Q: What is the target, and where is its site?

A: It is SecB, a protein export chaperone, from Bacteroidota. The site is a patch of beta strands and nearby loops. Every structure and binding effect described here is computed rather than measured.

Q: The target sequence is: MSNPSTSNIQFESFSVRESHIKFNEPGKYKINIQFTPKGYIFINLNQFHLKLDVNIKDAEDKFEIKLSTISVFTYPEEASVDEYKQSLFILNAPAIVFPYIRAYISSLTALSGMPTLTLPTLNMANLGEELKANLSEVLD

The starting binder is a nanobody: QVQLQESGGGLVQPGGSLRLSCAASGTTFGLLAVGWYRQAPGKERELVASILRGDKKKYAESVEGRFTISRDNVKNTLYLQMNSLKPEDTAMYYCRDYYDDSWGQGTQVTVSS

Here is the predicted structure of the unmutated complex.
Amino acid sequence: MSNPSTSNIQFESFSVRESHIKFNEPGKYKINIQFTPKGYIFINLNQFHLKLDVNIKDAEDKFEIKLSTISVFTYPEEASVDEYKQSLFILNAPAIVFPYIRAYISSLTALSGMPTLTLPTLNMANLGEELKANLSEVLD
Amino acid sequence: QVQLQESGGGLVQPGGSLRLSCAASGTTFGLLAVGWYRQAPGKERELVASILRGDKKKYAESVEGRFTISRDNVKNTLYLQMNSLKPEDTAMYYCRDYYDDSWGQGTQVTVSS
Repeated sequence: MSNPSTSNIQFESFSVRESHIKFNEPGKYKINIQFTPKGYIFINLNQFHLKLDVNIKDAEDKFEIKLSTISVFTYPEEASVDEYKQSLFILNAPAIVFPYIRAYISSLTALSGMPTLTLPTLNMANLGEELKANLSEVLD
Repeated sequence: QVQLQESGGGLVQPGGSLRLSCAASGTTFGLLAVGWYRQAPGKERELVASILRGDKKKYAESVEGRFTISRDNVKNTLYLQMNSLKPEDTAMYYCRDYYDDSWGQGTQVTVSS
């Protein structure tokens, strides 16, 4: 393979549709992070839209962060959607988006007058399996 | 949770026109990835038209050239202008928000002489 760095999906945009942060009290936090992934494959437009919602909660209800995000990708007309559903849509797309979410949360917490919260590296394979179960094809 | 309400359906003669509206409430973000679907009696629900971010539009082959999808993000309203209507366009028409996986209750369009 003479060009192995070529990605067959193009990242177009990342948007935070909703951002909510709530403080109840300061202190040391025991973080629980929950992602809710959904994917939308617009077959006749060669677009993949990734919805990643994030809920971050302290175990003792000291704070909560909720984000609703949408990321848009395009892919080649000749692409095999069935193959992309097993790989690029569920692994590469989330991996491209995750650093944006991490950066957003770090900035949000730092600017909100609380200790900066930086998300750890997450197991993308587990997220990918959940995303795979929540893919929808639009228009055939 | 987005709530969607269709309107503008009715009875019309072949060759006539109708404009469907879909009003959205419970969102402050606008209608970014939305579409119109229809279901005729005894048939599967099918896509009629969609509009995505950047005003990327797609039409079913059977309606292309006759139907136009549009939206007004200030009013949070999706539209379907239907011209040159045919009896085979008779169906219940639904709007859908893809990101919220929400559907309206539908509005009936009946094309008959």

Numbering runs sequentially along each chain, not by an antibody scheme. What does the binder swap F29D in CDR1 do?

A: The mutant is more likely to bind, by the model, and becomes the working design. The starting nanobody cannot be placed reliably, whereas D29 now forms a salt bridge with target K51 and a backbone hydrogen bond to target R17. An acid plausibly suits these basic neighbors better than a phenyl ring does.

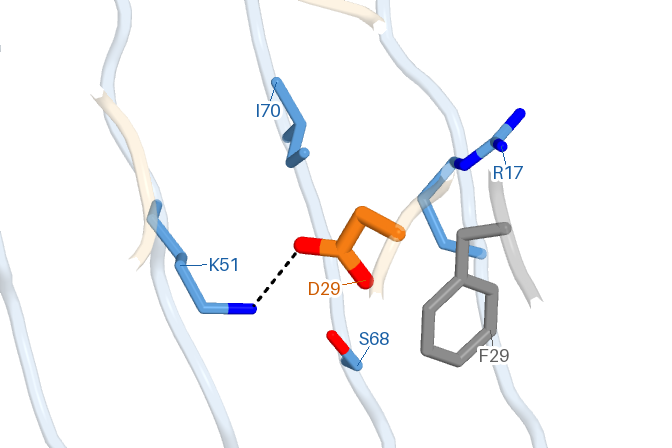
F29D near target R17 and K51, with the old binder laid onto the new pose, the old side chain gray, the new one orange and target residues blue. Only one of the repeated predictions is pictured each time, with dashes for its possible hydrogen bonds; the discussion ignores those that don't recur across predictions.

Q: What about A33W+K58R, in CDR1 and CDR2?

A: Binding becomes far less likely, by the model, so neither swap is kept. Binder A33 had grazed target F42, while K58 lay against target N44, L45 and D140. The mutant has no dependable placement. Tryptophan may be too bulky here, though the swaps are not separated.

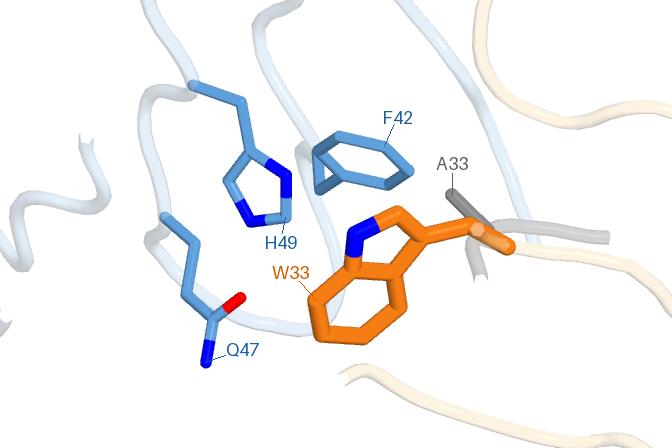
A33W beside target F42, Q47 and H49.

Q: And R53L in CDR2?

A: It is predicted to bind far more tightly and is carried forward. The arginine had hydrogen-bonded to target S15 and touched V72. Leucine gives up that bond but rests against both H49 and V72, and binder Y99 gains contact with target K51. A compact, nonpolar side chain seems to fit this partly hydrophobic spot better than a long, charged one.

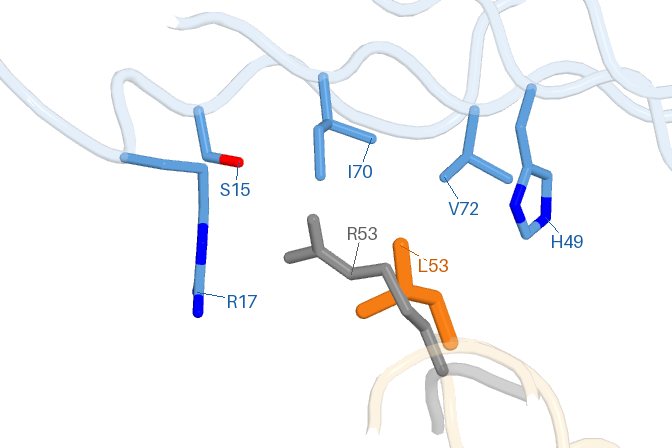
R53L among target S15, H49, I70 and V72.

Q: How does S50R+K56R+Y99M fare?

A: By the model it is much less likely to bind, and the working design stays as it is. In CDR2, S50 had only brushed target L45 and D140, and K56 target L45 and Q47. Y99 in CDR3 had nestled against target Y40, H49, K51 and I70, with a hydrogen bond to H49 and a backbone one to Y40. No convincing complex remains. Losing the tyrosine is a likely cause, but either arginine could contribute.

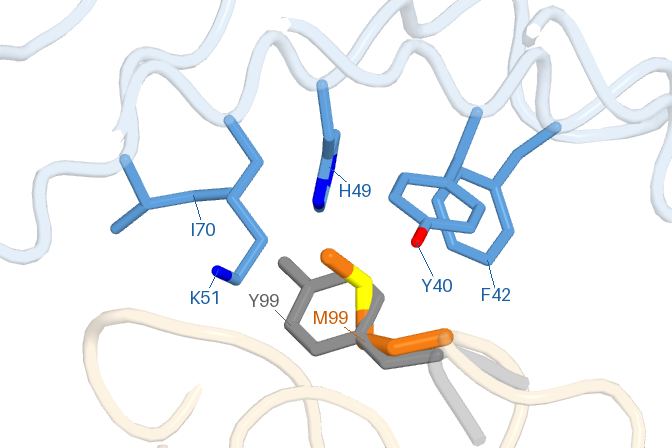
Y99M with target Y40, H49, K51 and I70.

Q: What happens with A33W+S50N+K57L?

A: This mutant is also far less likely to bind, by the model, and is dropped. In the working design, A33 sits against target F42, while S50 and K57 skim the target loop at L45. After the swaps the binder's position is uncertain. Both mutants containing W33 fare badly, which suggests crowding without isolating it.

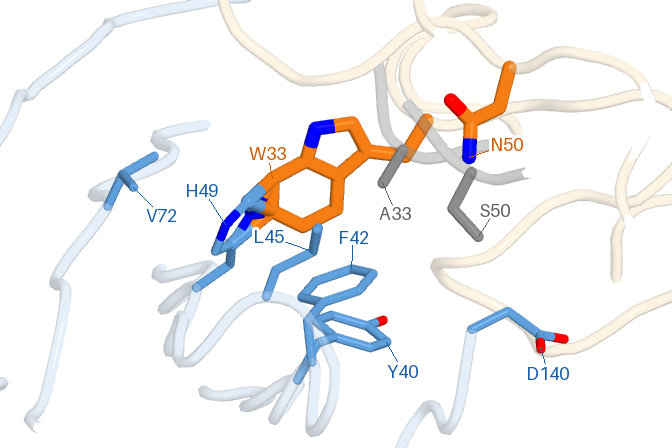
A33W and S50N near target F42, L45 and D140.

Q: What does Y99K do alone?

A: It makes binding much less likely, by the model, so Y99 stays. No reliable arrangement replaces the tyrosine's contacts. Lysine lacks the broad ring that lay across the target strands, and its charge may be unwelcome beside target K51.

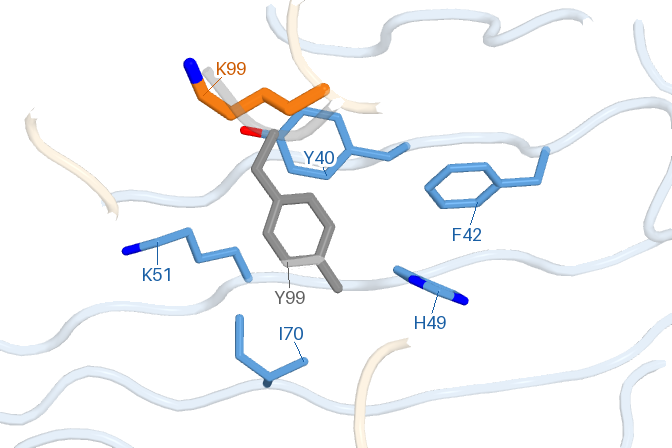
Y99K with target Y40, H49, K51 and I70.

Q: And L52I, in CDR2?

A: The mutant is predicted to bind far more weakly, and leucine is retained. L52 fits against target F42, L45 and Q47; isoleucine keeps those neighbors and adds H49. The contacts do not explain the loss, though branching nearer the backbone might strain the fit.

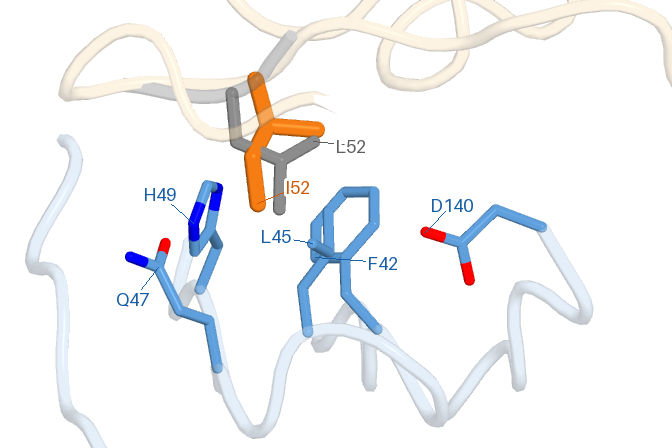
L52I among target F42, L45, Q47 and H49.

Q: What about L52A+K56L?

A: By the model, binding is far less likely, and both swaps are discarded. The binder no longer settles into a clear position. Alanine probably cannot fill the space L52 occupied beside target F42 and L45, although replacing binder K56, with its slight touch on target L45 and Q47, may also matter.

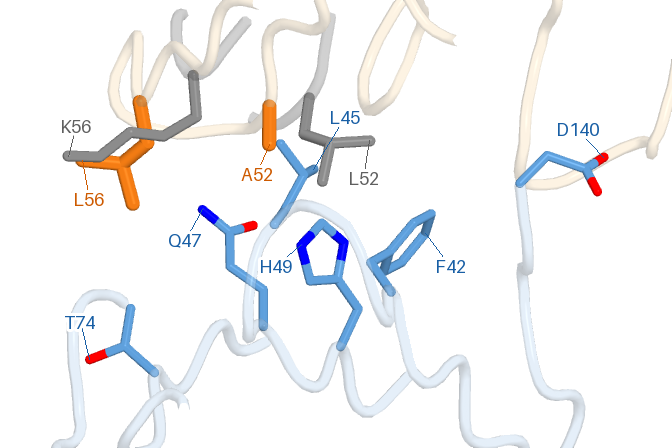
L52A+K56L near target F42, L45 and Q47.

Q: How does Y99F turn out?

A: It is much less likely to bind, by the model, leaving the working design unchanged. Phenylalanine keeps the ring and lacks only the hydroxyl, yet no trustworthy complex emerges. That points to the hydroxyl, probably through the hydrogen bond to target H49.

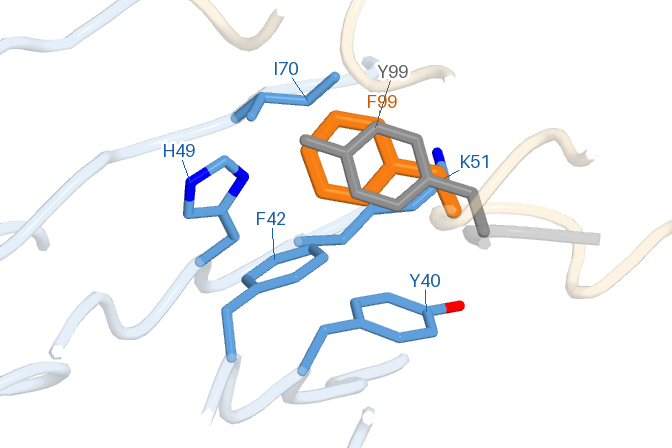
Y99F with target Y40, H49, K51 and I70.

Q: And S50N by itself?

A: Predicted binding is weaker, so serine stays. Asparagine still grazes target L45 but no longer D140. Elsewhere, binder A33 loses target F42, L52 loses target Q47, and L53 loses target H49. The larger side chain may nudge its neighbors out of place.

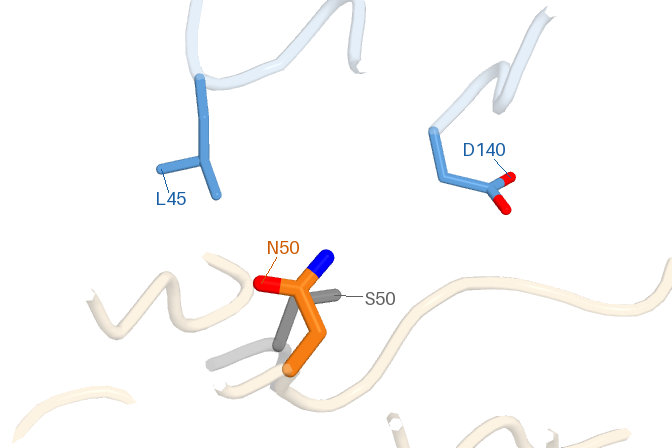
S50N beside target L45 and D140.

Q: What does L52T give?

A: It is predicted to bind much more weakly and is not kept. Threonine touches target L45 and H49 and hydrogen-bonds to Q47, but loses leucine's contact with F42. A new polar bond apparently cannot make up for leucine's shape and hydrophobic surface.

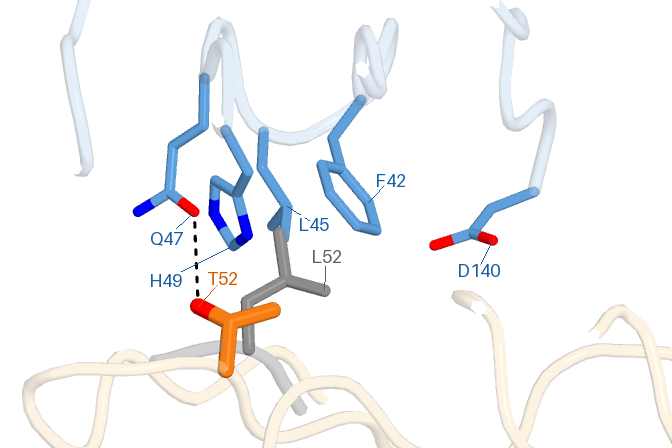
L52T among target F42, L45, Q47 and H49.

Q: What about K58R+D101N?

A: This pair is predicted to bind more tightly and joins the working design. R58 keeps lysine's contacts with target N44 and L45 and adds a hydrogen bond to the backbone of D140, while binder L53 gains target I70. Position 101 in CDR3 has no lasting target contact before or after. Arginine offers the more visible explanation, but removing a negative charge could help too.

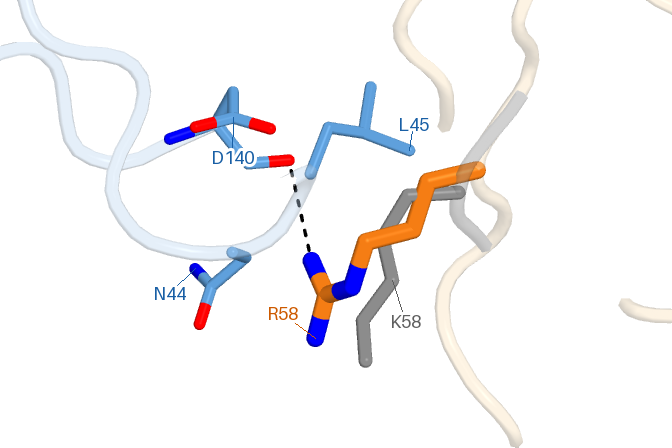
K58R with target N44, L45 and D140.

Q: And R58Q from there?

A: The prediction is weaker binding, so R58 remains. Glutamine keeps target L45 and the bond to the D140 backbone but loses N44. Binder A33 parts from target F42, and framework Y37 trades a hydrogen bond to the backbone of target L139 for one to D140. Arginine's reach or charge may suit these loops better.

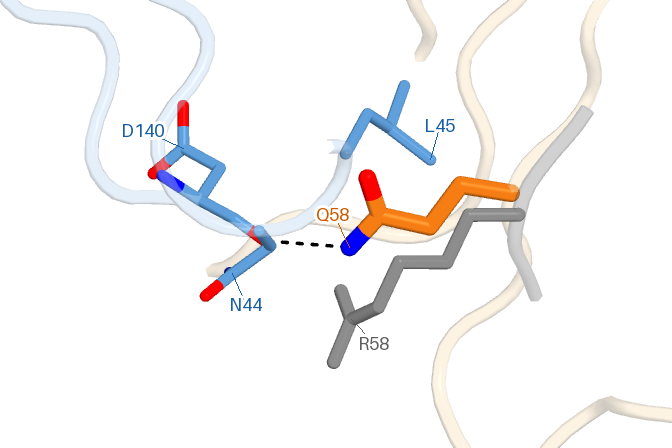
R58Q with target N44, L45 and D140.

Q: How does T28I+L31I+D100E do?

A: It is predicted to bind more tightly and becomes the working design. Where T28 only brushed target E18, I28 lies against target R17 and makes a backbone hydrogen bond to it. Binder D29 adds a salt bridge to R17, and L53 a backbone hydrogen bond to target Q47. In exchange, binder Y37, L47 and L53 lose their respective contacts with target L139, D140 and I70. Positions 31 and 100 make no steady contact either way. A better grip on R17 may explain the gain, but no swap is isolated.

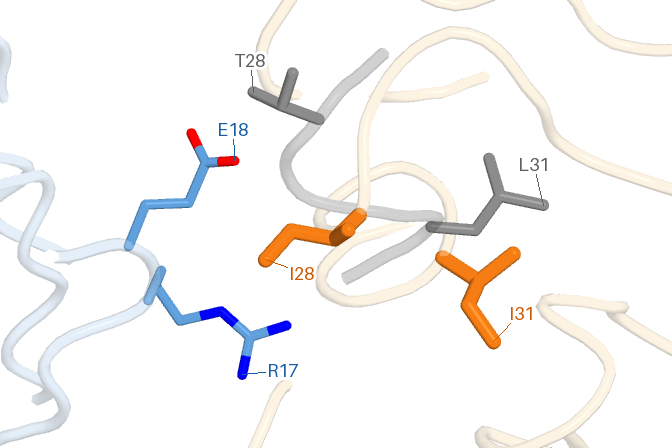
T28I and L31I near target R17 and E18.

Q: What does L52I do in this background?

A: Again the mutant is predicted to bind far more weakly, and L52 stays. Isoleucine adds target H49 to leucine's F42, L45 and Q47. Binder L32 also gains target R17, and Y37 touches and hydrogen-bonds to target D140. These gains leave the result unexplained, so more contacts need not mean a better design.

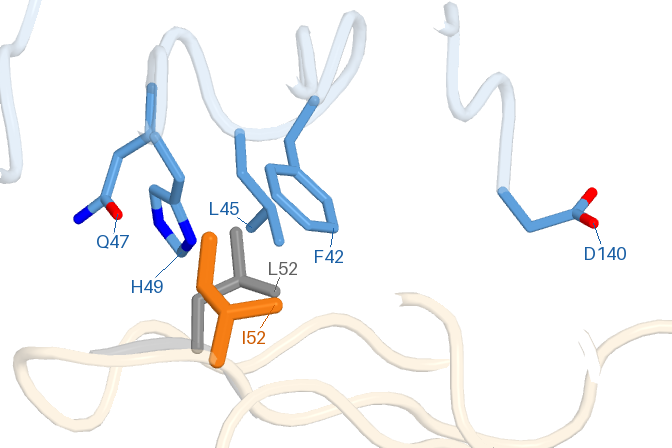
L52I with target F42, L45, Q47, H49 and D140.

Q: Which design comes out best overall?

A: It carries T28I+F29D+L31I+R53L+K58R+D100E+D101N. By the model it is far more likely to bind than the start, and its interface is confidently predicted.

Its sequence is: QVQLQESGGGLVQPGGSLRLSCAASGTIDGILAVGWYRQAPGKERELVASILLGDKKRYAESVEGRFTISRDNVKNTLYLQMNSLKPEDTAMYYCRDYYENSWGQGTQVTVSS

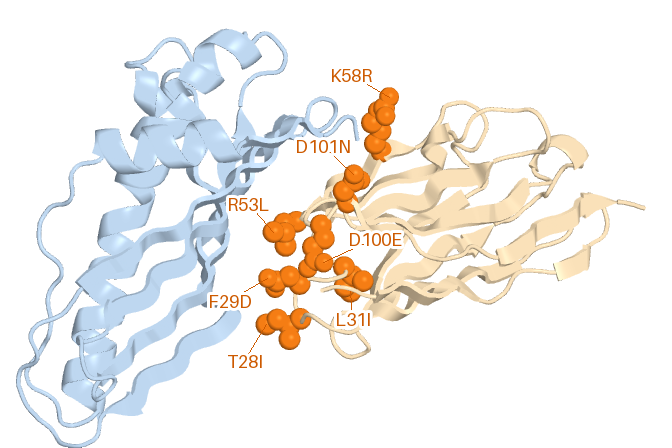
The whole final complex, with the target pale blue, the binder pale orange and side chains that differ from the start as orange spheres.

Q: So what does this target want from a binder?

A: The predictions favor an acid at binder position 29, facing target R17 and K51, and leucines at 52 and 53, covering target F42, L45, Q47, H49 and V72. They favor tyrosine at 99, with both its ring and its hydroxyl, beside target Y40 and H49. Arginine does better than glutamine at 58, along the target loops, and isoleucine at 28 appears useful, though only as part of a group of swaps. Binder A33 and K56 add contacts with target F42 and L45 respectively, and Y98, never varied, meets target F42, V138 and D140.

The predictions disfavor replacing binder L52 or Y99, even with close relatives, and enlarging S50 to asparagine. Less certainly, they also argue against bulk at position 33.